# Reading an Arginine-Rich Groove: A Minibinder Against Maleylpyruvate Isomerase

The target is the GST C-terminal domain of maleylpyruvate isomerase from Ralstonia sp., an enzyme that uses glutathione to isomerize maleylpyruvate. The binder is an 85-residue minibinder. Structures and outcomes alike are computed, not measured: wherever binding is said to improve or weaken, that is a model's prediction.

Target sequence: DADGRQRVRALAAIVGCDIHPINNRRILEYLRKTFGADEAAINAWCGTWISAGFDAYEALLAVDPKRGRYSFGDTPTLADCYLVPQVESARRFQVDLTPYPLIRAVDAACGELDAFRRAAPAAQPDSA

Starting binder sequence: GLDKELLKEALDELQDELDELKEEIDYPEDEDYQMDVDYYEYQLYIIKELMEIEVEQNPDDEVLQELFEYLMEIVEEFIEEILNQ

The two are predicted to dock like this:
């Protein structure tokens, strides 16, 4: 419904507007080349903005009375298409996800789905 | 129906464009580059699968239209990140 679609878009926007653009390739290359950021500094930078966004995402999940297995309800939506790749990036940047049990539960539920399992970078032939 | 064919055609075009971009880019081992590629390919695969599920089960034109609009936005962002460097 219209309220549900708006909530799904709001969740997706946290990732698509507030997290990934600040942590994309162009930003990370600039930090490395201009400021000499090492891997620890890159992880700290990414962790700062991922945590800020995940704080908001987790809070929205926690207050939603219609929350189900996934970000919205019991079927995957656009929000999960943004969340799950961001959770994977968070892991690769070594972000501590302990504060986000609802996000972790949603990510795990998505990981049981064939579509998400097959899409994951670890499932690709050249991910080793 | 027609929505399935339009979806399939759009997904095929997207895949062709991504394949061409990857062949033209000389940095497959750049970690920052590969992180972005992984992020967008993960999103694109999932959203394509959700669109197919929506068409097969109980199509809702507004949901399908929204998914397609986001798919195209993700494609545009990926191209911007890869090409404008």
């Amino acid at each position: 419904d219209a309220d549900g679609r708006q909530r799904v878009r709001a969740l997706a926007a946290i990732v698509g507007c507030d997290i990934h653009p600040i942590n994309n390739r162009r930003i990370l290359e600039y930090l490395r080349k201009t400021f000499g950021a090492d891997e620890a500094a890159i992880n700290a930078w990414c962790g700062t903005w991922i945590s800020a966004g995940f704080d908001a995402y987790e809070a929205l999940l926690a207050v939603d009375p219609k929350r189900g297995r996934y970000s919205f309800g019991d079927t995957p939506t656009l929000a999960d298409c943004y969340l799950v790749p961001q959770v994977e990036s968070a892991r690769r940047f070594q972000v501590d996800l302990t504060p986000y049990p609802l996000i972790r539960a949603v990510d795990a539920a998505c990981g049981e789905l064939d579509a998400f399992r097959r899409a994951a970078p670890a499932a690709q032939p050249d991910s080793a | 129906g027609l929505d399935k064919e339009l979806l399939k055609e759009a997904l095929d075009e997207l895949q062709d464009e991504l394949d061409e971009l990857k062949e033209e880019i000389d940095y497959p081992e750049d970690e920052d580059y590969q992180m972005d590629v992984d992020y967008y390919e993960y999103q694109l695969y999932i959203i394509k699968e959700l669109m197919e599920i929506e068409v097969e089960q109980n199509p809702d034109d507004e949901v399908l239209q929204e998914l397609f609009e986001y798919l195209m936005e993700i494609v545009e962002e990926f191209i911007e990140e890869i090409l404008n460097q």

The site is mostly helical. Arginines R5, R9, R25, R26, R32, R92 and R118 give it strong positive charge, while L78, C81, Y82, V84, P85, F116 and A119 offer a less polar surface. The binder's helix 2 supplies most of the starting contacts, and helix 3 adds more. The starting design is the first parent sequence, and each round puts substitutions into the parent of the moment.

## 1. L67N + Y70F

Problem: On binder helix 3, L67 rests against the target's L78, while Y70 reaches R9, L78 and Y82. What do a polar side chain at 67 and a ring without its hydroxyl at 70 do?

Solution: Predicted affinity falls, so the parent sequence stays. N67 has no steady target contact, and F70 keeps R9 and L78 but loses Y82. Polar asparagine is probably a poor partner for leucine, though the two substitutions are not separated.

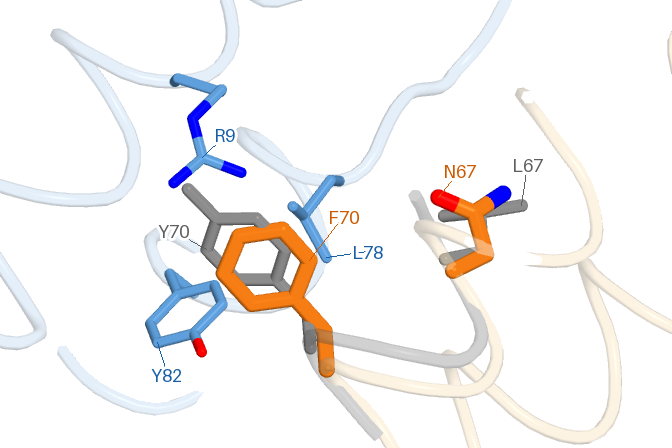
Binder substitutions L67N and Y70F near target R9, L78 and Y82; old side chains gray, new ones orange, target residues blue. Throughout, dashed lines are the polar contacts of just the one model drawn; the description keeps to bonds found in a majority of the models.

## 2. L67E + E80I

Problem: L67 again starts against the target's L78, and E80, also on helix 3, only grazes R26. Can a charge at 67 and a greasy side chain at 80 serve better?

Solution: The pair is computed to be unfavorable, and the parent is kept. E67 still touches L78, but I80 has no steady contact. Glutamate's charge likely gains little beside leucine.

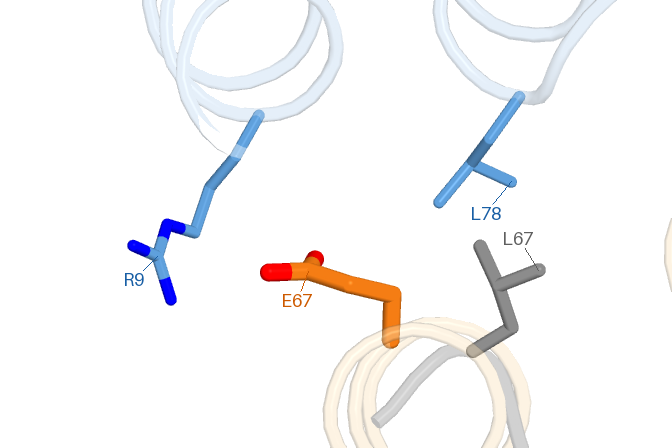
Binder substitution L67E near target R9 and L78, with the old binder laid onto the new pose.

## 3. Q43E + L50D + L67Y

Problem: On helix 2, Q43 touches the target's Y82 and P85, and L50 covers P76, T77 and C81. L67 meets L78. What follows from two new acids and a tyrosine?

Solution: Predicted affinity falls sharply; the parent sequence remains. The model cannot place the complex with confidence, so no new contacts can be read. One plausible cost is burying aspartate's charge where leucine sat.

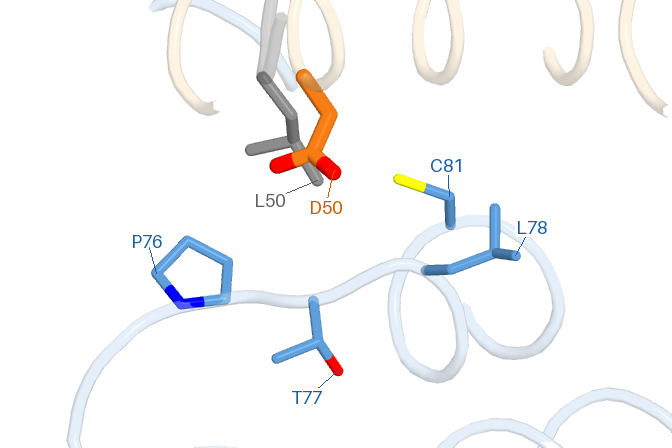
Binder substitution L50D near target P76, T77, L78 and C81.

## 4. Q43Y + E81D

Problem: Q43 lies along the target's Y82 and P85, while the backbone of E81, on helix 3, hydrogen-bonds to R25. Does a larger ring at 43, with a shorter acid at 81, help?

Solution: The combination is computed to be strongly unfavorable and is dropped. Again the placement is too uncertain to interpret. Tyrosine's extra bulk may fit badly, but nothing here proves it.

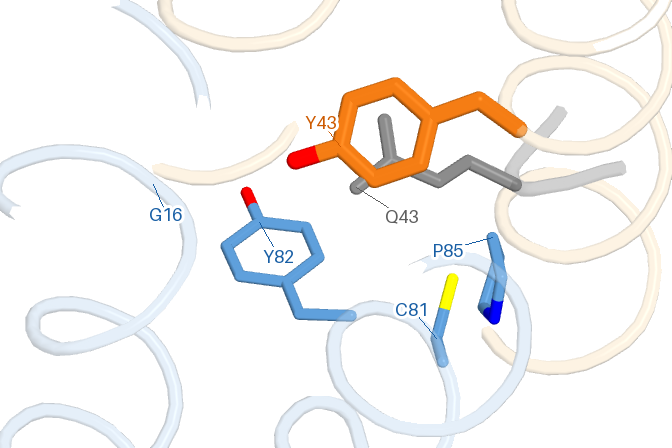
Binder substitution Q43Y near target G16, C81, Y82 and P85.

## 5. Y27V + D32Y

Problem: Y27, in a loop, has no steady target contact. D32, at the start of helix 2, touches R25 and L28 and forms a salt bridge with R32. Is it wise to trade that charge for a ring?

Solution: Predicted affinity rises, and both substitutions are carried forward. V27 still has no steady contact. Y32 gives up the salt bridge but reaches R25, L28, I42 and F93, so broader aromatic coverage is the likely benefit.

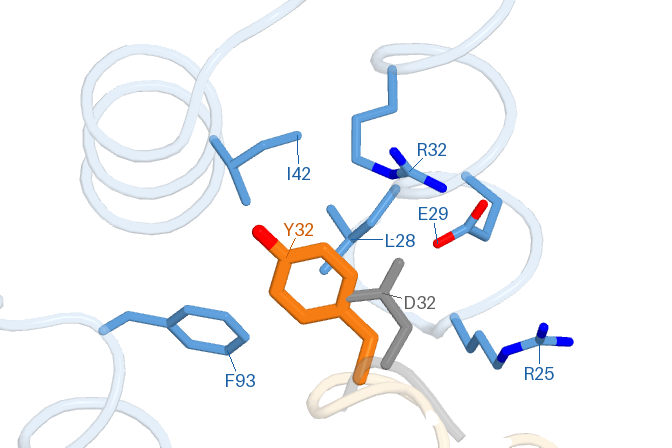
Binder substitution D32Y near target R25, L28, E29, R32, I42 and F93.

## 6. Y42W + I53E

Problem: Mid-helix 2, Y42 covers the target's V84, P85, A119, A120 and P121. I53, farther along, has no steady contact. What can a larger ring and a new acid add?

Solution: This pair is computed to be favorable and joins the parent sequence. W42 keeps every earlier contact, adds E88, and its side chain hydrogen-bonds to the backbone of F116. E53 has no steady contact, so tryptophan's greater size is the likelier source of the gain.

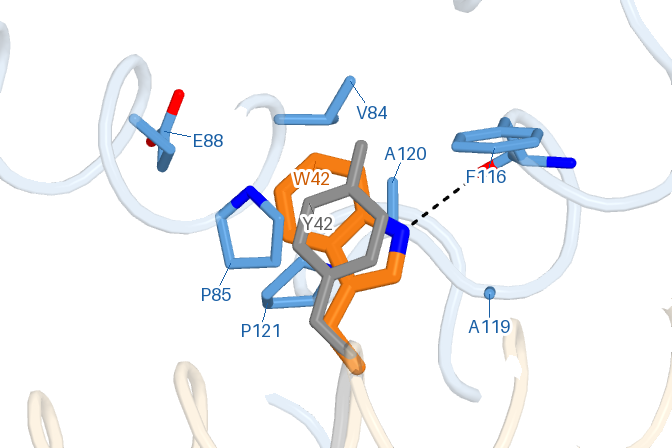
Binder substitution Y42W near target V84, P85, E88, F116, A119, A120 and P121.

## 7. D36P + Q43P + E62K

Problem: D36 touches N24 and R25, and its side chain hydrogen-bonds to R25's backbone. Q43 meets C81, Y82 and P85; E62, on helix 3, forms a salt bridge with R5. Can two prolines and a lysine replace them?

Solution: Predicted affinity falls and the parent stands. The binder shifts: P36 keeps only a slight contact with R25, P43 retains Y82 and P85, and K62 has no steady contact. Removing acids that face arginines is a probable cost.

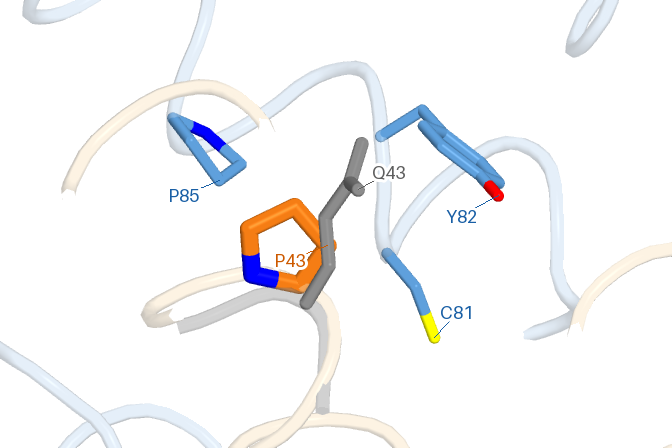
Binder substitution Q43P near target C81, Y82 and P85.

## 8. Y39W + E49Q

Problem: Y39, on helix 2, touches the target's V15, H20 and P85; E49 sits against A115. Does a bigger ring plus a neutral side chain pay off?

Solution: The model predicts a large loss of affinity, so neither is adopted. Yet W39 keeps its contacts and adds Q86, and Q49 still meets A115. Elsewhere, D38 loses its salt bridge with R92. The local contacts do not explain so large a drop.

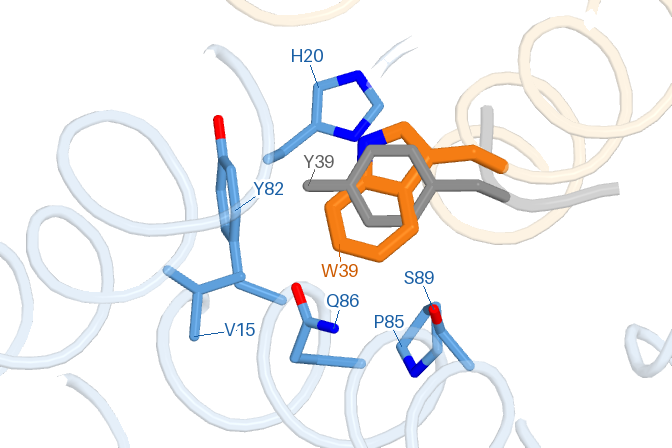
Binder substitution Y39W near target V15, H20, Y82, P85, Q86 and S89.

## 9. M35A + W42Y + E81Y

Problem: M35 covers the target's R92 and F93, W42 spans the patch from V84 to P121, and E81 pairs with R26. How much is lost if all three change?

Solution: Predicted affinity is essentially unchanged, and the parent is retained. A35 keeps R92, Y42 loses E88 and the bond to F116's backbone, and Y81 only brushes N24 and R25. Meanwhile, Y32 gains E29 and R32, and I46 gains P85. These new contacts may offset the losses.

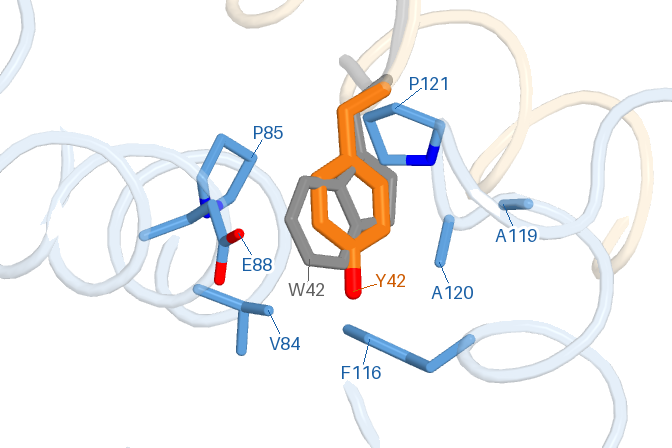
Binder substitution W42Y near target V84, P85, E88, F116, A119, A120 and P121.

## 10. E49I + E62D

Problem: E49 rests on the target's A115, and E62 forms a salt bridge with R5. Will a greasy side chain at 49 and a shorter acid at 62 do as well?

Solution: They are computed to be unfavorable together; the parent sequence continues. I49 still meets A115, while D62 has only a faint contact with R5. Aspartate is probably too short to hold that arginine.

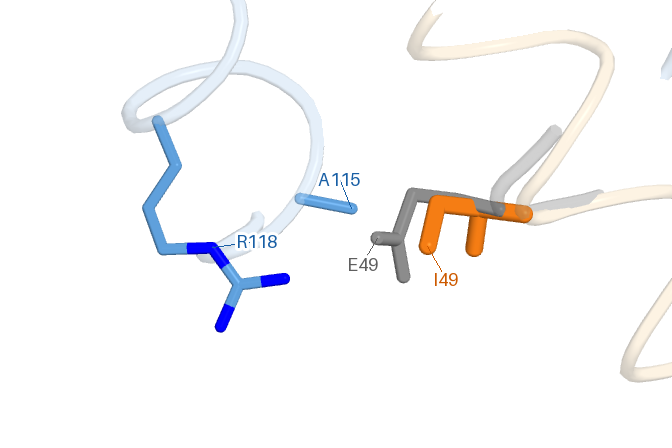
Binder substitution E49I near target A115 and R118.

## 11. M35A + Y39W

Problem: M35 touches R92 and F93, and Y39 touches V15, H20 and P85. What if one side chain shrinks while its neighbor along the helix grows?

Solution: Predicted affinity drops a long way, leaving the parent in place. The binder shifts, A35 only skims R92, and W39 keeps its three contacts. W42 loses its bond to F116's backbone. Since M35A is tolerated within round 9, W39 is the likelier burden in this setting, though its contacts do not show why.

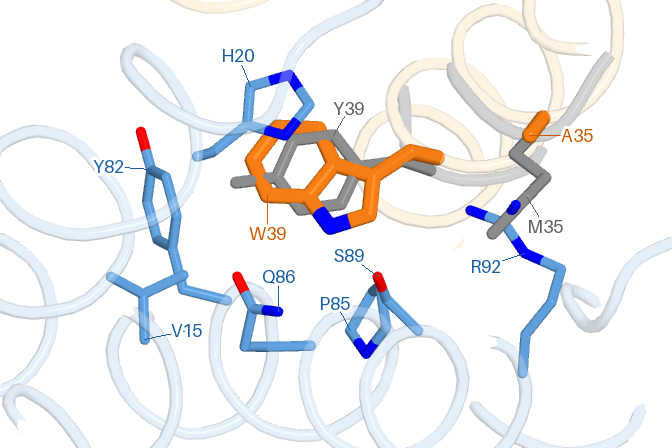
Binder substitutions M35A and Y39W near target V15, H20, Y82, P85, Q86, S89 and R92.

## 12. L50K + Q85D

Problem: L50 covers the target's P76 and T77, and Q85, near the binder's C-terminus, hydrogen-bonds to R25. Can lysine and aspartate take over?

Solution: The prediction is a large fall, and the parent is unchanged. K50 has a marginal contact with P76, and D85 a weak one with R25. Lysine's charge is likely a poor substitute for leucine on this surface.

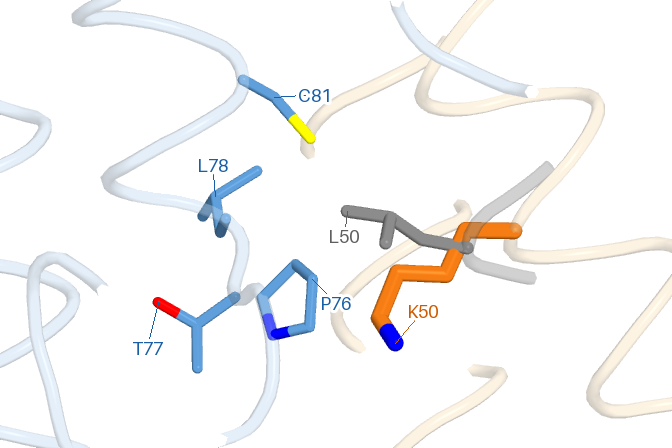
Binder substitution L50K near target P76, T77, L78 and C81.

## 13. I46V + E66F + Y70R

Problem: I46 touches C81 and F116, E66 forms a salt bridge with R9, and Y70 covers R9, L78 and Y82. What does this mixed set do?

Solution: It is computed to be strongly unfavorable and goes no further. V46 keeps both contacts. F66 reaches R9 and L78 without the salt bridge, and R70 places its positive charge close to R9. That repulsion is a likely cause.

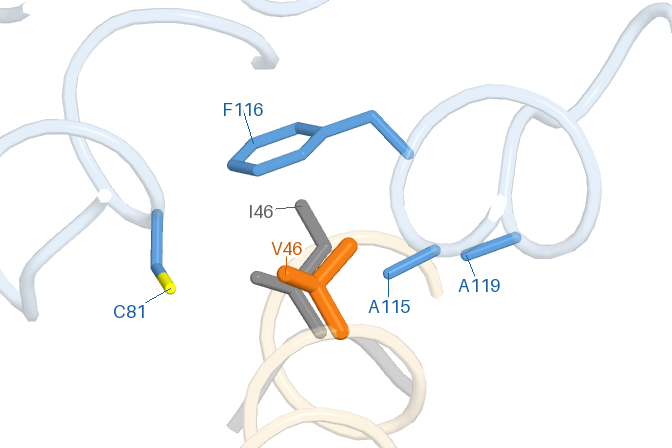
Binder substitution I46V near target C81, A115, F116 and A119.

## 14. Y39W + Q43L + Y70E

Problem: Y39 meets V15, H20 and P85; Q43 meets C81, Y82 and P85; Y70 meets R9, L78 and Y82. Does tryptophan at 39 fare differently beside leucine at 43 and glutamate at 70?

Solution: Predicted affinity rises, and all three enter the parent sequence. The binder shifts: W39 touches H20, Y82 and P85, L43 touches C81 and Y82, and E70 has no steady contact. At the N-terminus, G1's backbone hydrogen-bonds to T75 and P76, and L2 meets T77. Nonpolar leucine probably suits its surroundings, but no single substitution can claim the gain.

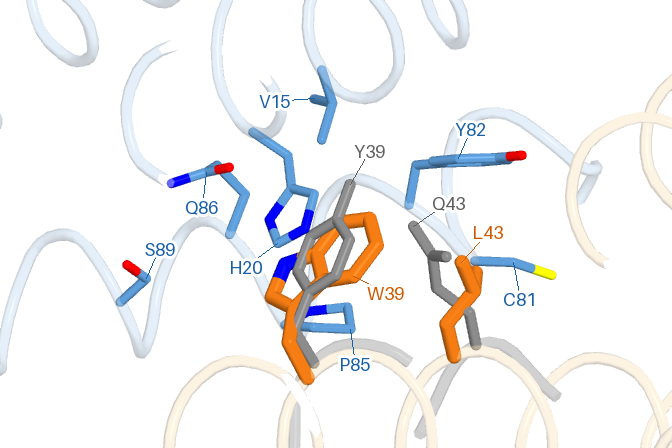
Binder substitutions Y39W and Q43L near target V15, H20, C81, Y82, P85, Q86 and S89.

## 15. M35A + Y45N + E49Q

Problem: M35 touches R92 and F93, Y45 touches A119 and Q124, and E49 now pairs with R118 beside A115. Can smaller or neutral side chains hold on?

Solution: The model sees no clear change, so the parent is kept. A35 has a slight contact with R92. N45 keeps A119 and hydrogen-bonds to Q124; Q49 hydrogen-bonds to R118 and adds A119. Those polar contacts may make up for the losses.

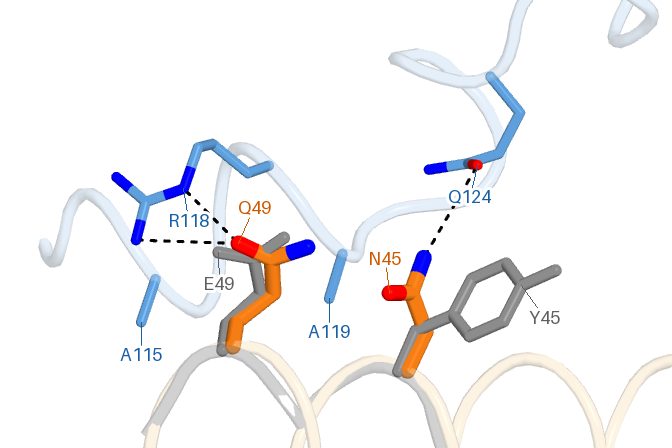
Binder substitutions Y45N and E49Q near target A115, R118, A119 and Q124.

## 16. E49Q + Q57E

Problem: E49 pairs with R118 and touches A115, while Q57, late in helix 2, has no steady contact. What happens when the charge leaves 49 and appears at 57?

Solution: Predicted affinity falls steeply, and the parent remains. The binder shifts, Q49 keeps only A115, and E57 still has no steady contact. The N-terminal contacts of G1 and L2 disappear. Losing the charge pair may contribute, but round 15 tolerates E49Q, so the cause stays open.

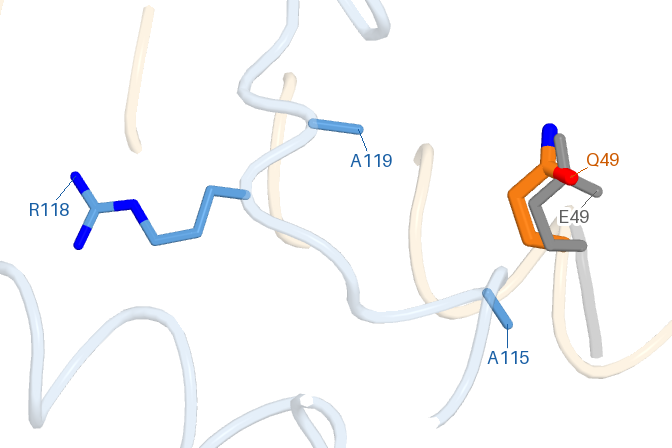
Binder substitution E49Q near target A115, R118 and A119.

## 17. Y45N + E81Y

Problem: Y45 touches A119 and Q124, and E81 now has no steady contact. Is a small polar side chain at 45 acceptable alongside a ring at 81?

Solution: The pair is computed to be unfavorable and is set aside. N45 keeps A119 but not Q124, and Y81 only grazes R25. G1 and L2 again lose their target contacts, a likelier reason than N45 itself, which round 15 tolerates.

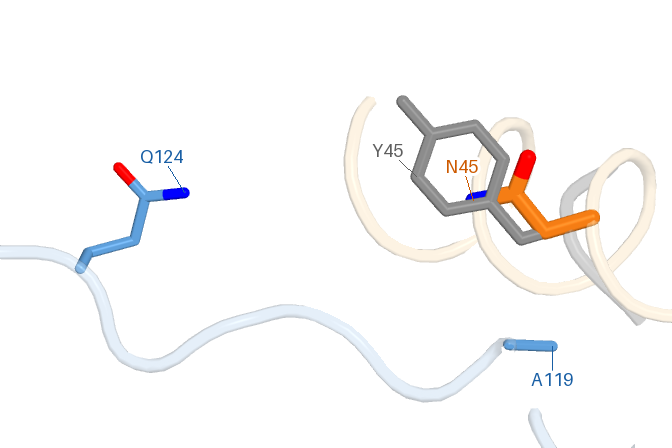
Binder substitution Y45N near target A119 and Q124.

## 18. L6D + L43Y

Problem: On helix 1, L6 covers the target's R5, V8 and R9; L43 touches C81 and Y82. Would an acid near two arginines, plus a tyrosine at 43, do better?

Solution: Predicted affinity falls, and the parent stays. D6 forms salt bridges with R5 and R9 but loses V8, while Y43 keeps both contacts and hydrogen-bonds to Y82. The added polar contacts apparently do not repay the lost nonpolar ones.

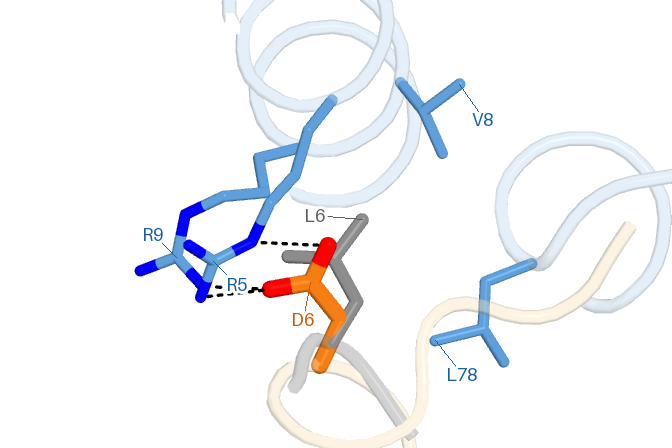
Binder substitution L6D near target R5, V8, R9 and L78.

## 19. L14R + E49Q + L83Q

Problem: L14, on helix 1, only skims Y82. E49 pairs with R118, and L83 has no steady contact. What do three more polar side chains bring?

Solution: The model predicts a severe loss, so the parent sequence is kept. R14 hydrogen-bonds to Y82, Q49 hydrogen-bonds to R118, and Q83 has no steady contact. Elsewhere, E24 loses R26 and Y40 loses its bond to H20. An extra positive charge facing this arginine-rich site may hurt, but the contacts do not settle it.

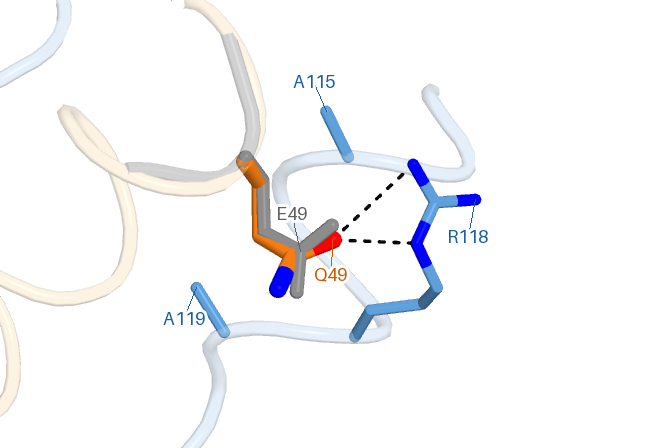
Binder substitution E49Q near target A115, R118 and A119.

## The overall best

The best design is the parent formed in round 14. It carries Y27V, D32Y, Y39W, Y42W, Q43L, I53E and Y70E, and its predicted affinity is far above the starting design's.

Final binder sequence: GLDKELLKEALDELQDELDELKEEIDVPEDEYYQMDVDWYEWLLYIIKELMEEEVEQNPDDEVLQELFEELMEIVEEFIEEILNQ

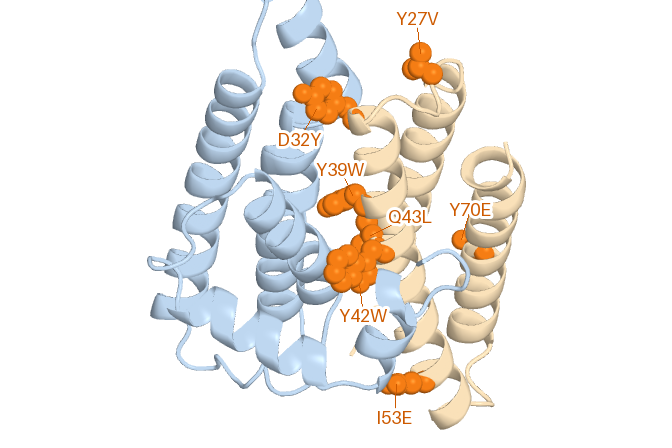
The whole final complex, target pale blue and binder pale orange, with side chains that differ from the start as orange spheres.

## What this target wants from a binder

The predictions favor acids facing the arginines. In the final model, D3 and E5 pair with R5, E9 with R9, E20 with R26, D30 with R25, and E49 and E53 with R118. D36 holds R25's backbone. Acid is no universal answer, though: D32Y and L6D both argue for keeping broad contact where the surface allows it.

Helix 2 carries the center. Large aromatics at 32 and 42 appear in favorable rounds, although W42Y within a triple costs nothing clear. Tryptophan at 39 looks dependent on its surroundings: two combinations fall sharply, and one with L43 and E70 rises. At 43, leucine is the only replacement found in a favorable round. Leucine at 50 and a branched nonpolar side chain at 46 suit the less polar surface.

Other positions leave more doubt. M35A and Y45N are tolerated in some combinations but not others, and E49Q ranges from neutral to strongly unfavorable.

The predictions advise against charge at 50, positive charge near R5 or R9, and casual loss of the acids at 36 and 62. Because every round combines substitutions, these are leanings to test, not rules.